The target is a 4a-hydroxytetrahydrobiopterin dehydratase from Rhodobacterales, possibly a single domain of the protein. The site spans a helix, the neighbouring strands and their adjoining loops, and the binder is a 124-residue nanobody. Residues are numbered sequentially along each chain, without an antibody numbering scheme.

Target sequence: MSVTAATPSDWKTVGKTASITRRFEFPDYARTSAFLDRVNALSEETGLFPDLGFAATYVNVTIPDDPERDQFALRINEAYAEGAE

Starting nanobody: QVQLQESGGGLEQAGDSLRLSCAASGLTVSTNAMGWFRQAPGKEREFVAYIMSSGGYTYYTNSVKGRFTISRDNAKNTVYLQMNSLKPEDTAVYYCARGKDRYFGEEESLVEYWGQGTQVTVSS

Predicted complex (target, then binder):
Amino acid sequence: MSVTAATPSDWKTVGKTASITRRFEFPDYARTSAFLDRVNALSEETGLFPDLGFAATYVNVTIPDDPERDQFALRINEAYAEGAE
Amino acid sequence: QVQLQESGGGLEQAGDSLRLSCAASGLTVSTNAMGWFRQAPGKEREFVAYIMSSGGYTYYTNSVKGRFTISRDNAKNTVYLQMNSLKPEDTAVYYCARGKDRYFGEEESLVEYWGQGTQVTVSS
């Protein structure tokens, strides 16, 4: 019951910083915007605000170095999976 | 008729501050994402900043983070870009943009309306 997993494998370290990033792709804007809504809700709940680079069919999420970084990344992965049919 | 009218551009020295305004008519600024793009000479137009329609969440391109602040005054139907610590690299025509929806992101594909642009020139 440990949630001590390392950085989720879908996320990559950004250069020399301890930030991690992942690109999420979507078939259309409706799916992209729904994902963004879920990420924004996570930010409001946790107080952790990732950097979001996005357009109609993708979101690049970059999470700064933070004690909750890896757990936040897992929750974002879950938000992405929720939009899967 | 829908219009986005930018103002406040000008000639500044490096380190100065400048505030751009984008007044909207024929549409409301509160219901959609609003933002700024810029186009430097010889370059493609690039994203600068946006503000979401709800929550007030803002996003900035890396080169302006910590220096530029986007804001919105719904009562005046106006969006602002406060530009501090100006650099020569900030020289560009700045365009106000309104998204088709509550997000529009880094690319122009979700921008519905553009302003005419206002020139900002920063000398060293």

In the starting design, the nanobody's CDR3 loop reaches target Y29, S33, L36, D37 and N40 on the helix and runs beside target G53 to A56. CDR2 lies against target N40, F49, D51, L52 and F54. All structures and outcomes are computed rather than measured, with the effect of each replacement inferred from a model's assessment of the predicted interface. Each trial modifies the best design so far and is compared with it.

Trial 1 makes the CDR3 replacement E107I, and the variant ranks lower than the starting design. Binder E107 rests against target A55. Isoleucine might seem a suitable neighbour for alanine, but the variant has no reliably predicted pose. Its branched shape or lack of charge may suit this part of the loop poorly.

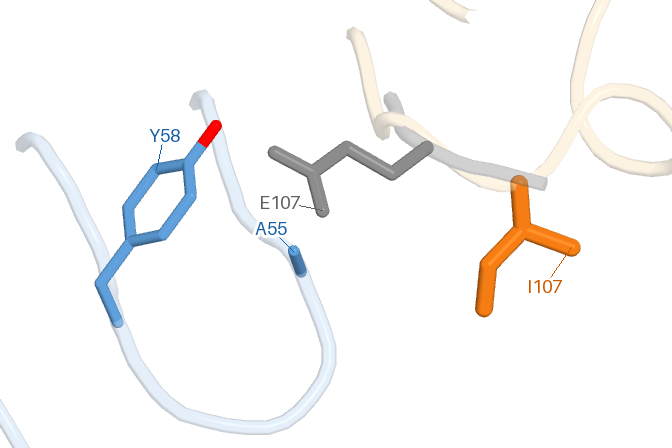
E107I is shown with target A55 and Y58, with the old side chain in gray, the new one in orange and target residues in blue. The close-ups each come from a single predicted structure, whose polar contacts are dashed; only those that persist from model to model count as bonds in the text.

Trial 2 combines Y59T in CDR2 with Y103N in CDR3, and predicted affinity decreases. Binder Y59 lies against target D51 and L52, while binder Y103 contacts target Y29, S33, L36 and F54 and hydrogen-bonds to D37 and N40. The variant cannot be placed with confidence. Both replacements exchange a ring for a small polar group, so lost packing is a plausible cause at either position.

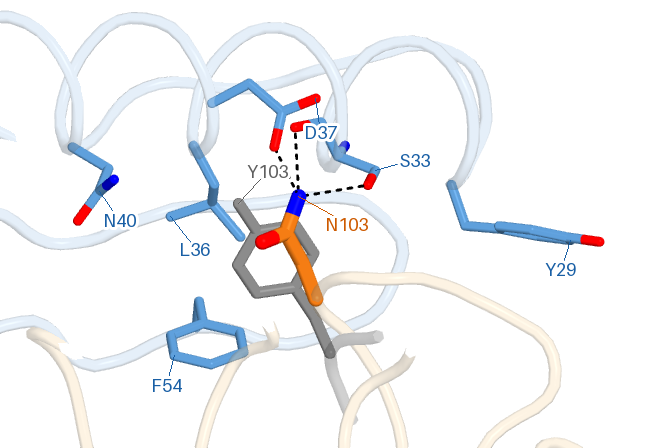
Y103N is shown with target Y29, S33, L36, D37, N40 and F54.

In trial 3, the CDR3 pair D101E and S109A is disfavored by the calculation. Binder D101 touches and hydrogen-bonds to target Y29, whereas binder S109 has no consistent target partner. Glutamate keeps the charge but extends it farther, which may spoil that bond. The variant's pose is uncertain, however, and the two effects cannot be separated.

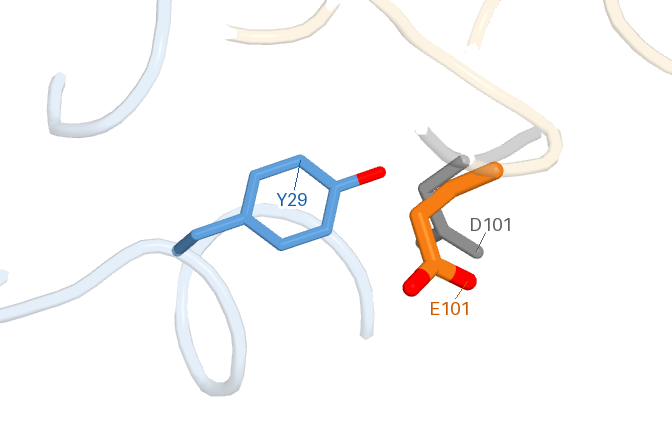
D101E is shown beside target Y29.

Trial 4 pairs Y59T with Y103D and gives a predicted loss. The rings that meet the target strand and helix are again removed, and no dependable complex emerges. Aspartate would also bring a negative charge near target D37, a possible further cost. The starting design remains the best so far.

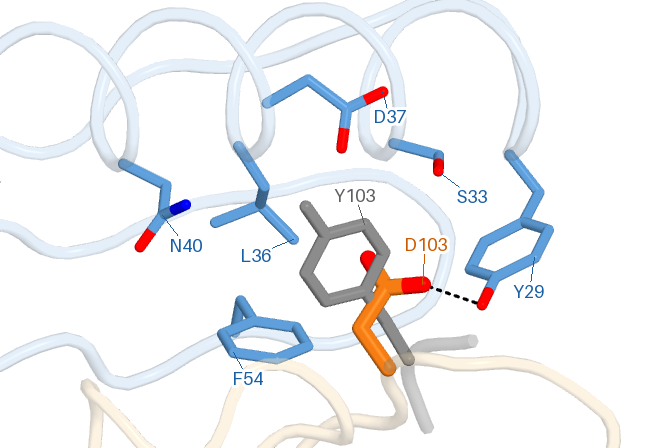
Y103D is shown among target Y29, S33, L36, D37, N40 and F54.

Trial 5 introduces Y103W and F104G in CDR3, and the variant outperforms the starting design in silico. Binder W103 lies against target S33, L36, N40 and F54, retaining hydrogen bonding to D37 and, through its backbone, to Y29. Binder F104 only grazes target F54 and A55, and G104 likewise only grazes Y29 and F54. The larger indole may better fill the space between helix and strand, while glycine may let the loop turn more freely. Neither can be credited alone, and both are carried forward.

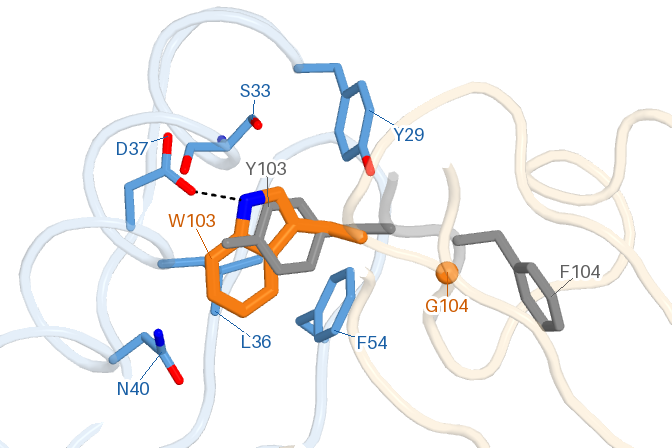
Y103W and F104G are shown with target Y29, S33, L36, D37, N40 and F54.

Trial 6 tests Y59L alone, and it ranks lower than the new best design. Binder Y59 now rests on target L52 and G53, and the leucine variant has no trustworthy pose. With the rest of CDR2 unchanged, leucine may be unable to cover this strand as the flat ring does.

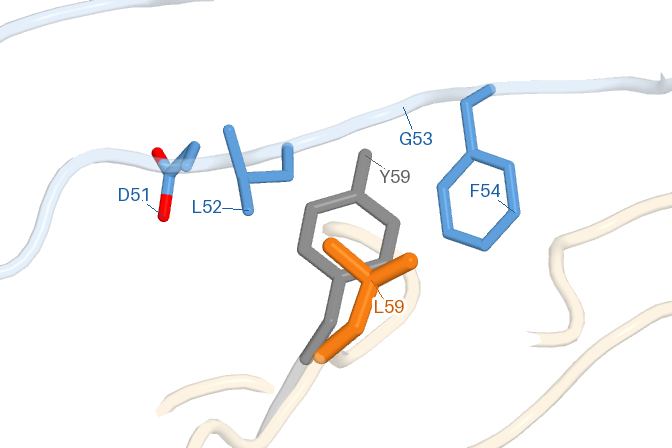
Y59L is overlaid on the earlier design's pose, with target D51, L52, G53 and F54.

With Y59A and L110I in trial 7, predicted affinity decreases sharply. Alanine removes the binder ring lying over target L52 and G53. Isoleucine moves the branch point of binder L110, a CDR3 residue that nestles against target Y29, A55 and A56. Packing may suffer in either place, but the complex is too uncertain to show which.

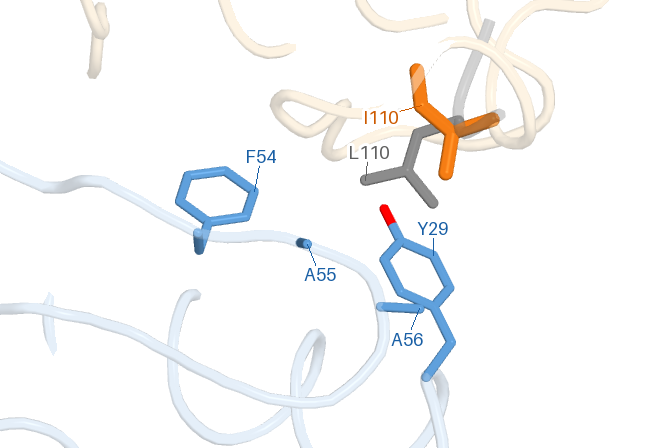
L110I is shown with target Y29, F54, A55 and A56.

Trial 8 makes S54N in CDR2, which is strongly disfavored by the calculation. Binder S54 has no persistent contact with the target at this stage, and the variant is not placed reliably. The contacts do not explain this result.

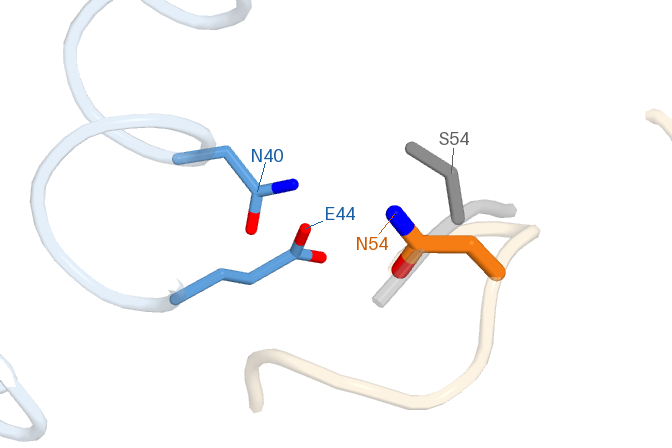
S54N is overlaid on the earlier design's pose, near target N40 and E44.

Trial 9 combines M52Y and Y57L in CDR2 with D101V and W103L in CDR3, producing a large predicted loss. Beforehand, binder M52 touches target N40, and binder Y57 contacts target F49, P50 and L52 while hydrogen-bonding to the P50 backbone. The aliphatic side chains at 57, 101 and 103 cannot hydrogen-bond to target P50, Y29 and D37, respectively, which may contribute. No credible pose results, and no single replacement can be blamed.

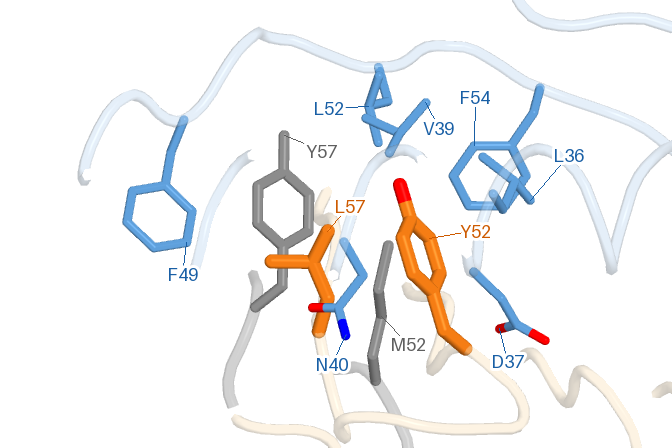
Y57L and M52Y are shown with target L36, D37, V39, N40, F49, L52 and F54.

Trial 10 combines G55R, Y57I and Y59L in CDR2 with K100L in CDR3, and predicted affinity increases. Where binder G55 only brushes target N40, R55 forms a salt bridge with target E44 and leans on F49. Binder I57 gives up the tyrosine's contacts and merely skims target N40, while binder L59 and M52 now meet target F54. Binder L100, unlike the lysine, lies against target Y29 and bonds to it through its backbone, and binder D101 loses its hydrogen bond to that residue.

The new charge pair and nonpolar packing plausibly outweigh what is given up, although no contribution is isolated. Y59L is disfavored alone in trial 6, so its partners here may either offset its cost or change its surroundings. All four replacements are carried forward.

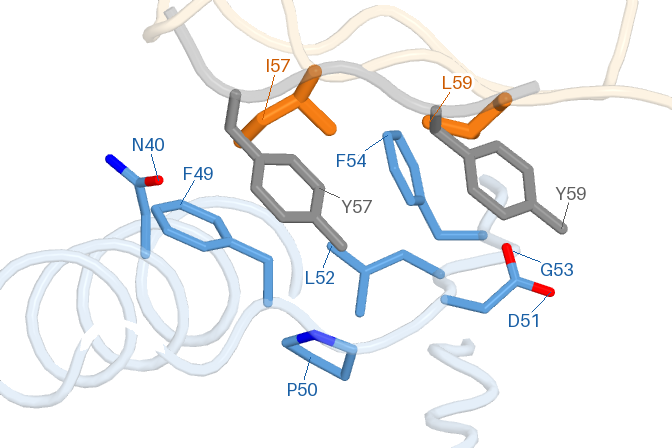
Y57I and Y59L are shown with target N40 and the segment from F49 to F54.

In trial 11, M52E ranks far lower. Binder M52 lies against target F54, and the glutamate variant lacks a well-defined pose. A carboxylate is costly to remove from water and is probably a poor partner for this nonpolar ring.

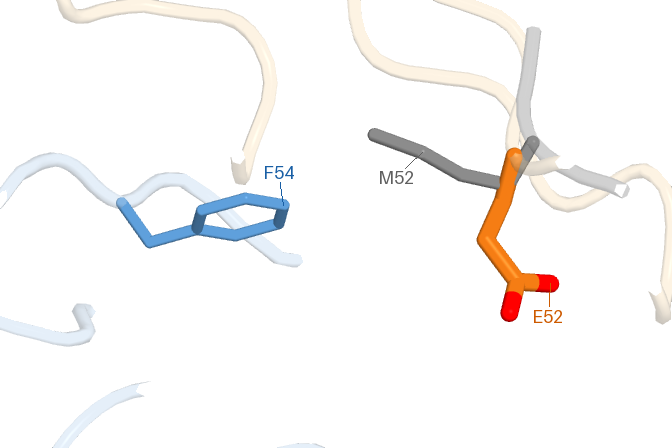
M52E is overlaid on the earlier design's pose, beside target F54.

Trial 12 makes L100M and E106N in CDR3, and the variant underperforms markedly in silico. Binder M100 loses the leucine's hold on target Y29. Binder E106 lies along target G53 and F54 and pairs backbone to backbone with F54. N106 still touches and hydrogen-bonds to F54, but without that pairing or the G53 contact. The pose shifts, separating binder W103 from target S33 and binder L110 from target A55, which suggests that one or both original residues help seat the whole loop.

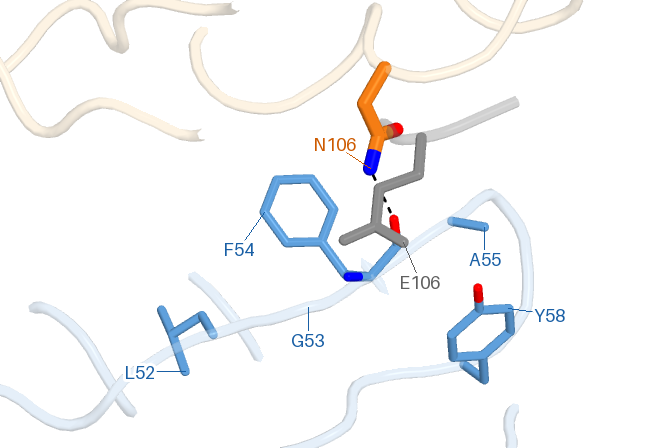
E106N is shown with target L52, G53, F54, A55 and Y58.

Trial 13, with D101Q and G104S, gives a large predicted loss. Binder D101 now only brushes target Y29, whereas the backbone of binder G104 hydrogen-bonds to it. The variant cannot be positioned reliably. Serine may disturb a backbone shape available to glycine, though this pair does not separate the replacements.

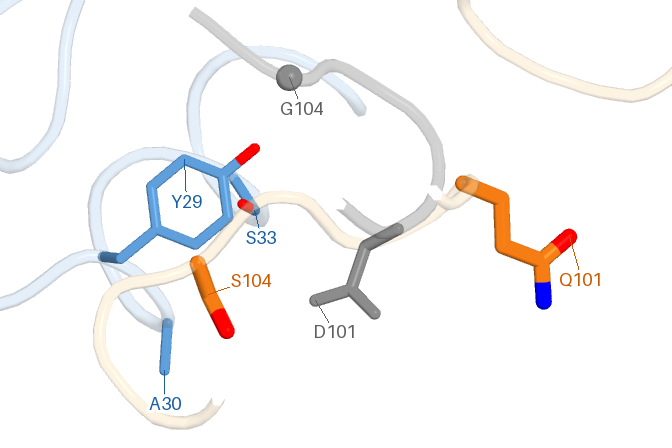
G104S and D101Q are overlaid on the earlier design's pose, with target Y29, A30 and S33.

Trial 14 introduces L100Y and G105V in CDR3 and ranks much lower. Binder V105 contacts target Y29, F54, A55 and A56, a surface the glycine hardly reaches. Binder D101 and W103 regain hydrogen bonds to target Y29, and binder E107 reaches target A56. However, binder Y100 disengages from the target, G104 loses its bond to target Y29, and E106 loses its contact with target G53 and its backbone pairing with F54. The added contacts apparently do not compensate for the disrupted backbone bonds.

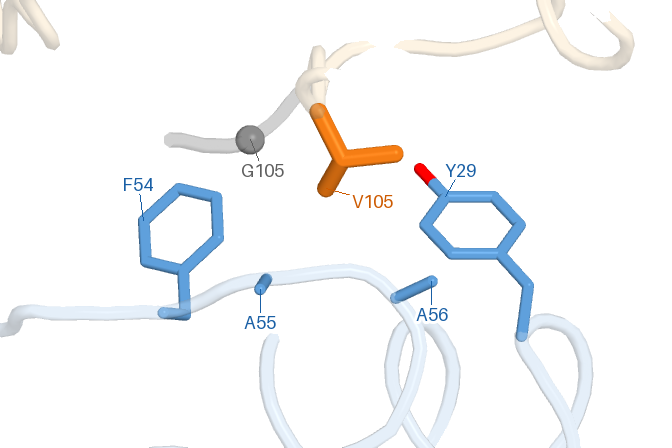
G105V is shown with target Y29, F54, A55 and A56.

In trial 15, W103Q is strongly disfavored by the calculation. Binder W103 sits among target S33, L36, N40 and F54 and hydrogen-bonds to D37. Glutamine can also donate a hydrogen bond, yet it yields no convincing pose, suggesting that the broad ring surface matters.

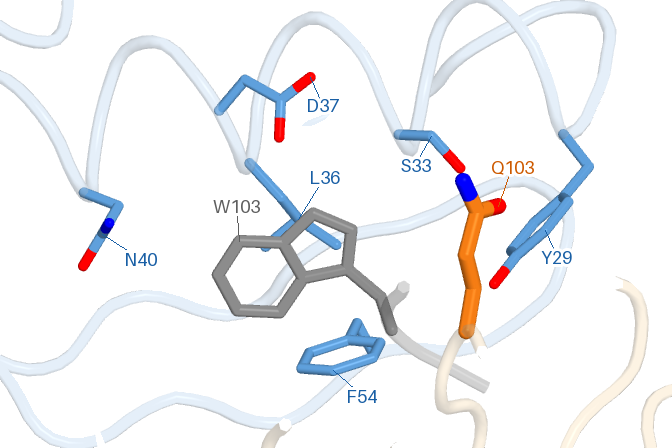
W103Q is overlaid on the earlier design's pose, with target Y29, S33, L36, D37, N40 and F54.

Trial 16 tests W103E, and predicted affinity again decreases steeply. The complex is poorly defined. Glutamate lacks both the indole's surface and its hydrogen-bond donor, and it may also be repelled by target D37.

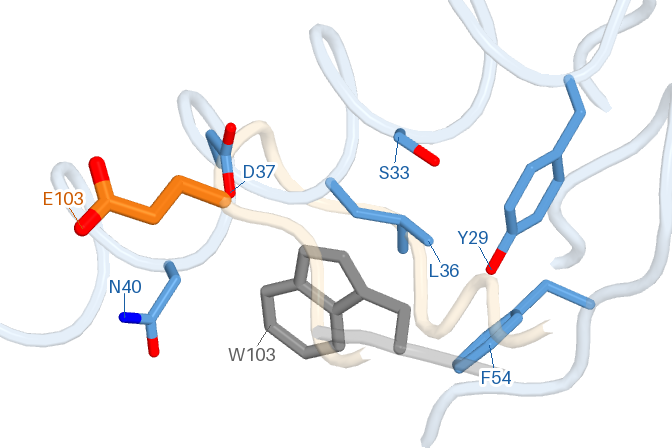
W103E is overlaid on the earlier design's pose, among target Y29, S33, L36, D37, N40 and F54.

Trial 17 makes G104S alone, and the variant underperforms by a wide margin in silico. This replacement is therefore sufficient for a large loss without the D101Q of trial 13. The pose is uncertain, but a side chain may prevent the turn that presents the backbone of binder G104 to target Y29.

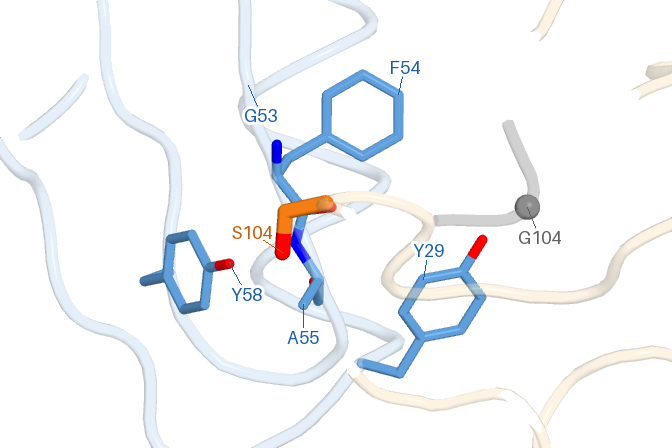
G104S is overlaid on the earlier design's pose, with target Y29, G53, F54, A55 and Y58.

Trial 18 makes M52Y alone and gives a predicted gain. Binder Y52 only grazes target F54, with less contact than the methionine makes, and the additions appear elsewhere. Binder R55 gains a hydrogen bond to the backbone of target E44, and binder I57 settles against target F49 and L52. The ring may act indirectly by repositioning CDR2. Its presence in the disfavored combination of trial 9 shows how little a grouped result says about each member. M52Y is carried forward.

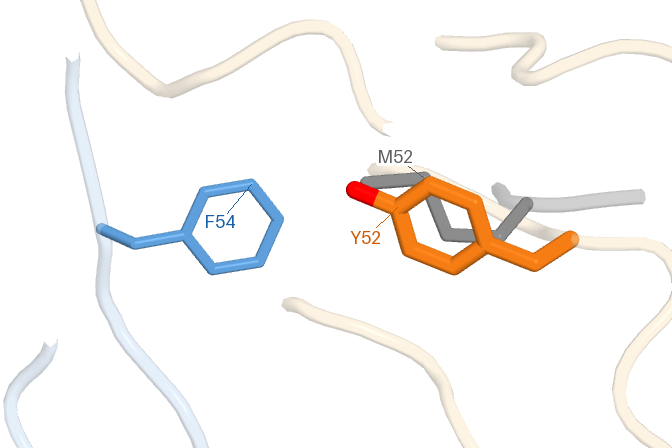
M52Y is shown beside target F54.

In trial 19, G104H ranks far lower. Binder G104 still bonds through its backbone to target Y29, and the histidine variant has no dependable pose. As with serine, crowding or reduced backbone freedom is a plausible cause.

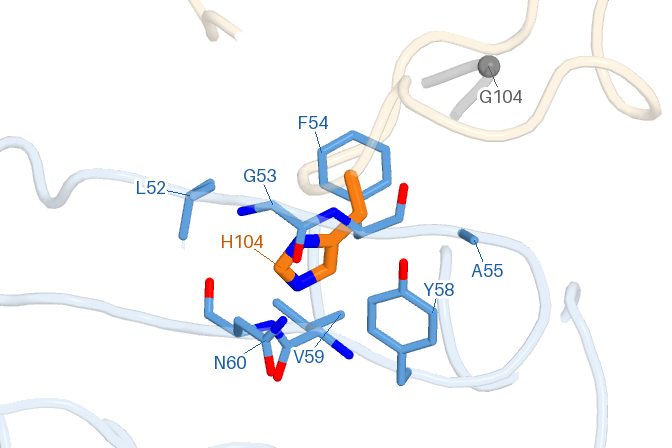
G104H is overlaid on the earlier design's pose, with target L52 to A55 and Y58 to N60.

The overall best design comes from trial 18. It carries M52Y, G55R, Y57I, Y59L, K100L, Y103W and F104G, ranks far higher than the starting design, and has a confidently predicted interface.

Final nanobody: QVQLQESGGGLEQAGDSLRLSCAASGLTVSTNAMGWFRQAPGKEREFVAYIYSSRGITLYTNSVKGRFTISRDNAKNTVYLQMNSLKPEDTAVYYCARGLDRWGGEEESLVEYWGQGTQVTVSS

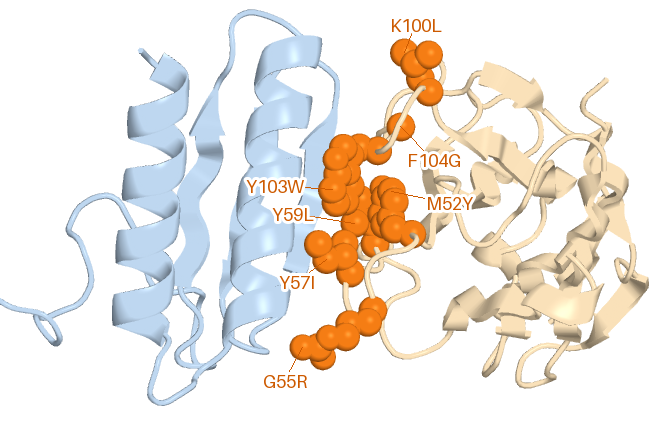
The whole final complex is shown with the target in pale blue, the binder in pale orange and the side chains that differ from the start as orange spheres.

Against this target, the predictions favor a CDR3 that bridges helix and strand. Binder position 103 suits a large aromatic side chain with a hydrogen-bond donor, with tryptophan covering target S33, L36, N40 and F54 and bonding to D37. Leucine at 100 and glycine at 104 present their backbones to target Y29, while glutamate at 106 pairs its backbone with that of target F54. Binder E107 lies against target A55, and binder L110 against target Y29, A55 and A56.

In CDR2, the favored combination has tyrosine at 52, serine at 54 hydrogen-bonding to target N40, and arginine at 55 opposite target E44. Isoleucine at 57 and leucine at 59 cover the nonpolar patch of target F49, L52 and F54, though the replacements at 55, 57, 59 and 100 are supported only as a group. Binder R102 and framework K65 form salt bridges with target D37 and D51, respectively, but neither is tested by replacement.

The predictions disfavor smaller polar or acidic residues at binder position 103, serine or histidine at 104, glutamate at 52, asparagine at 54, isoleucine at 107, and leucine at 59 without its accompanying changes. They also appear to disfavor extra packing that comes at the expense of the backbone hydrogen bonds holding CDR3 against target Y29 and F54.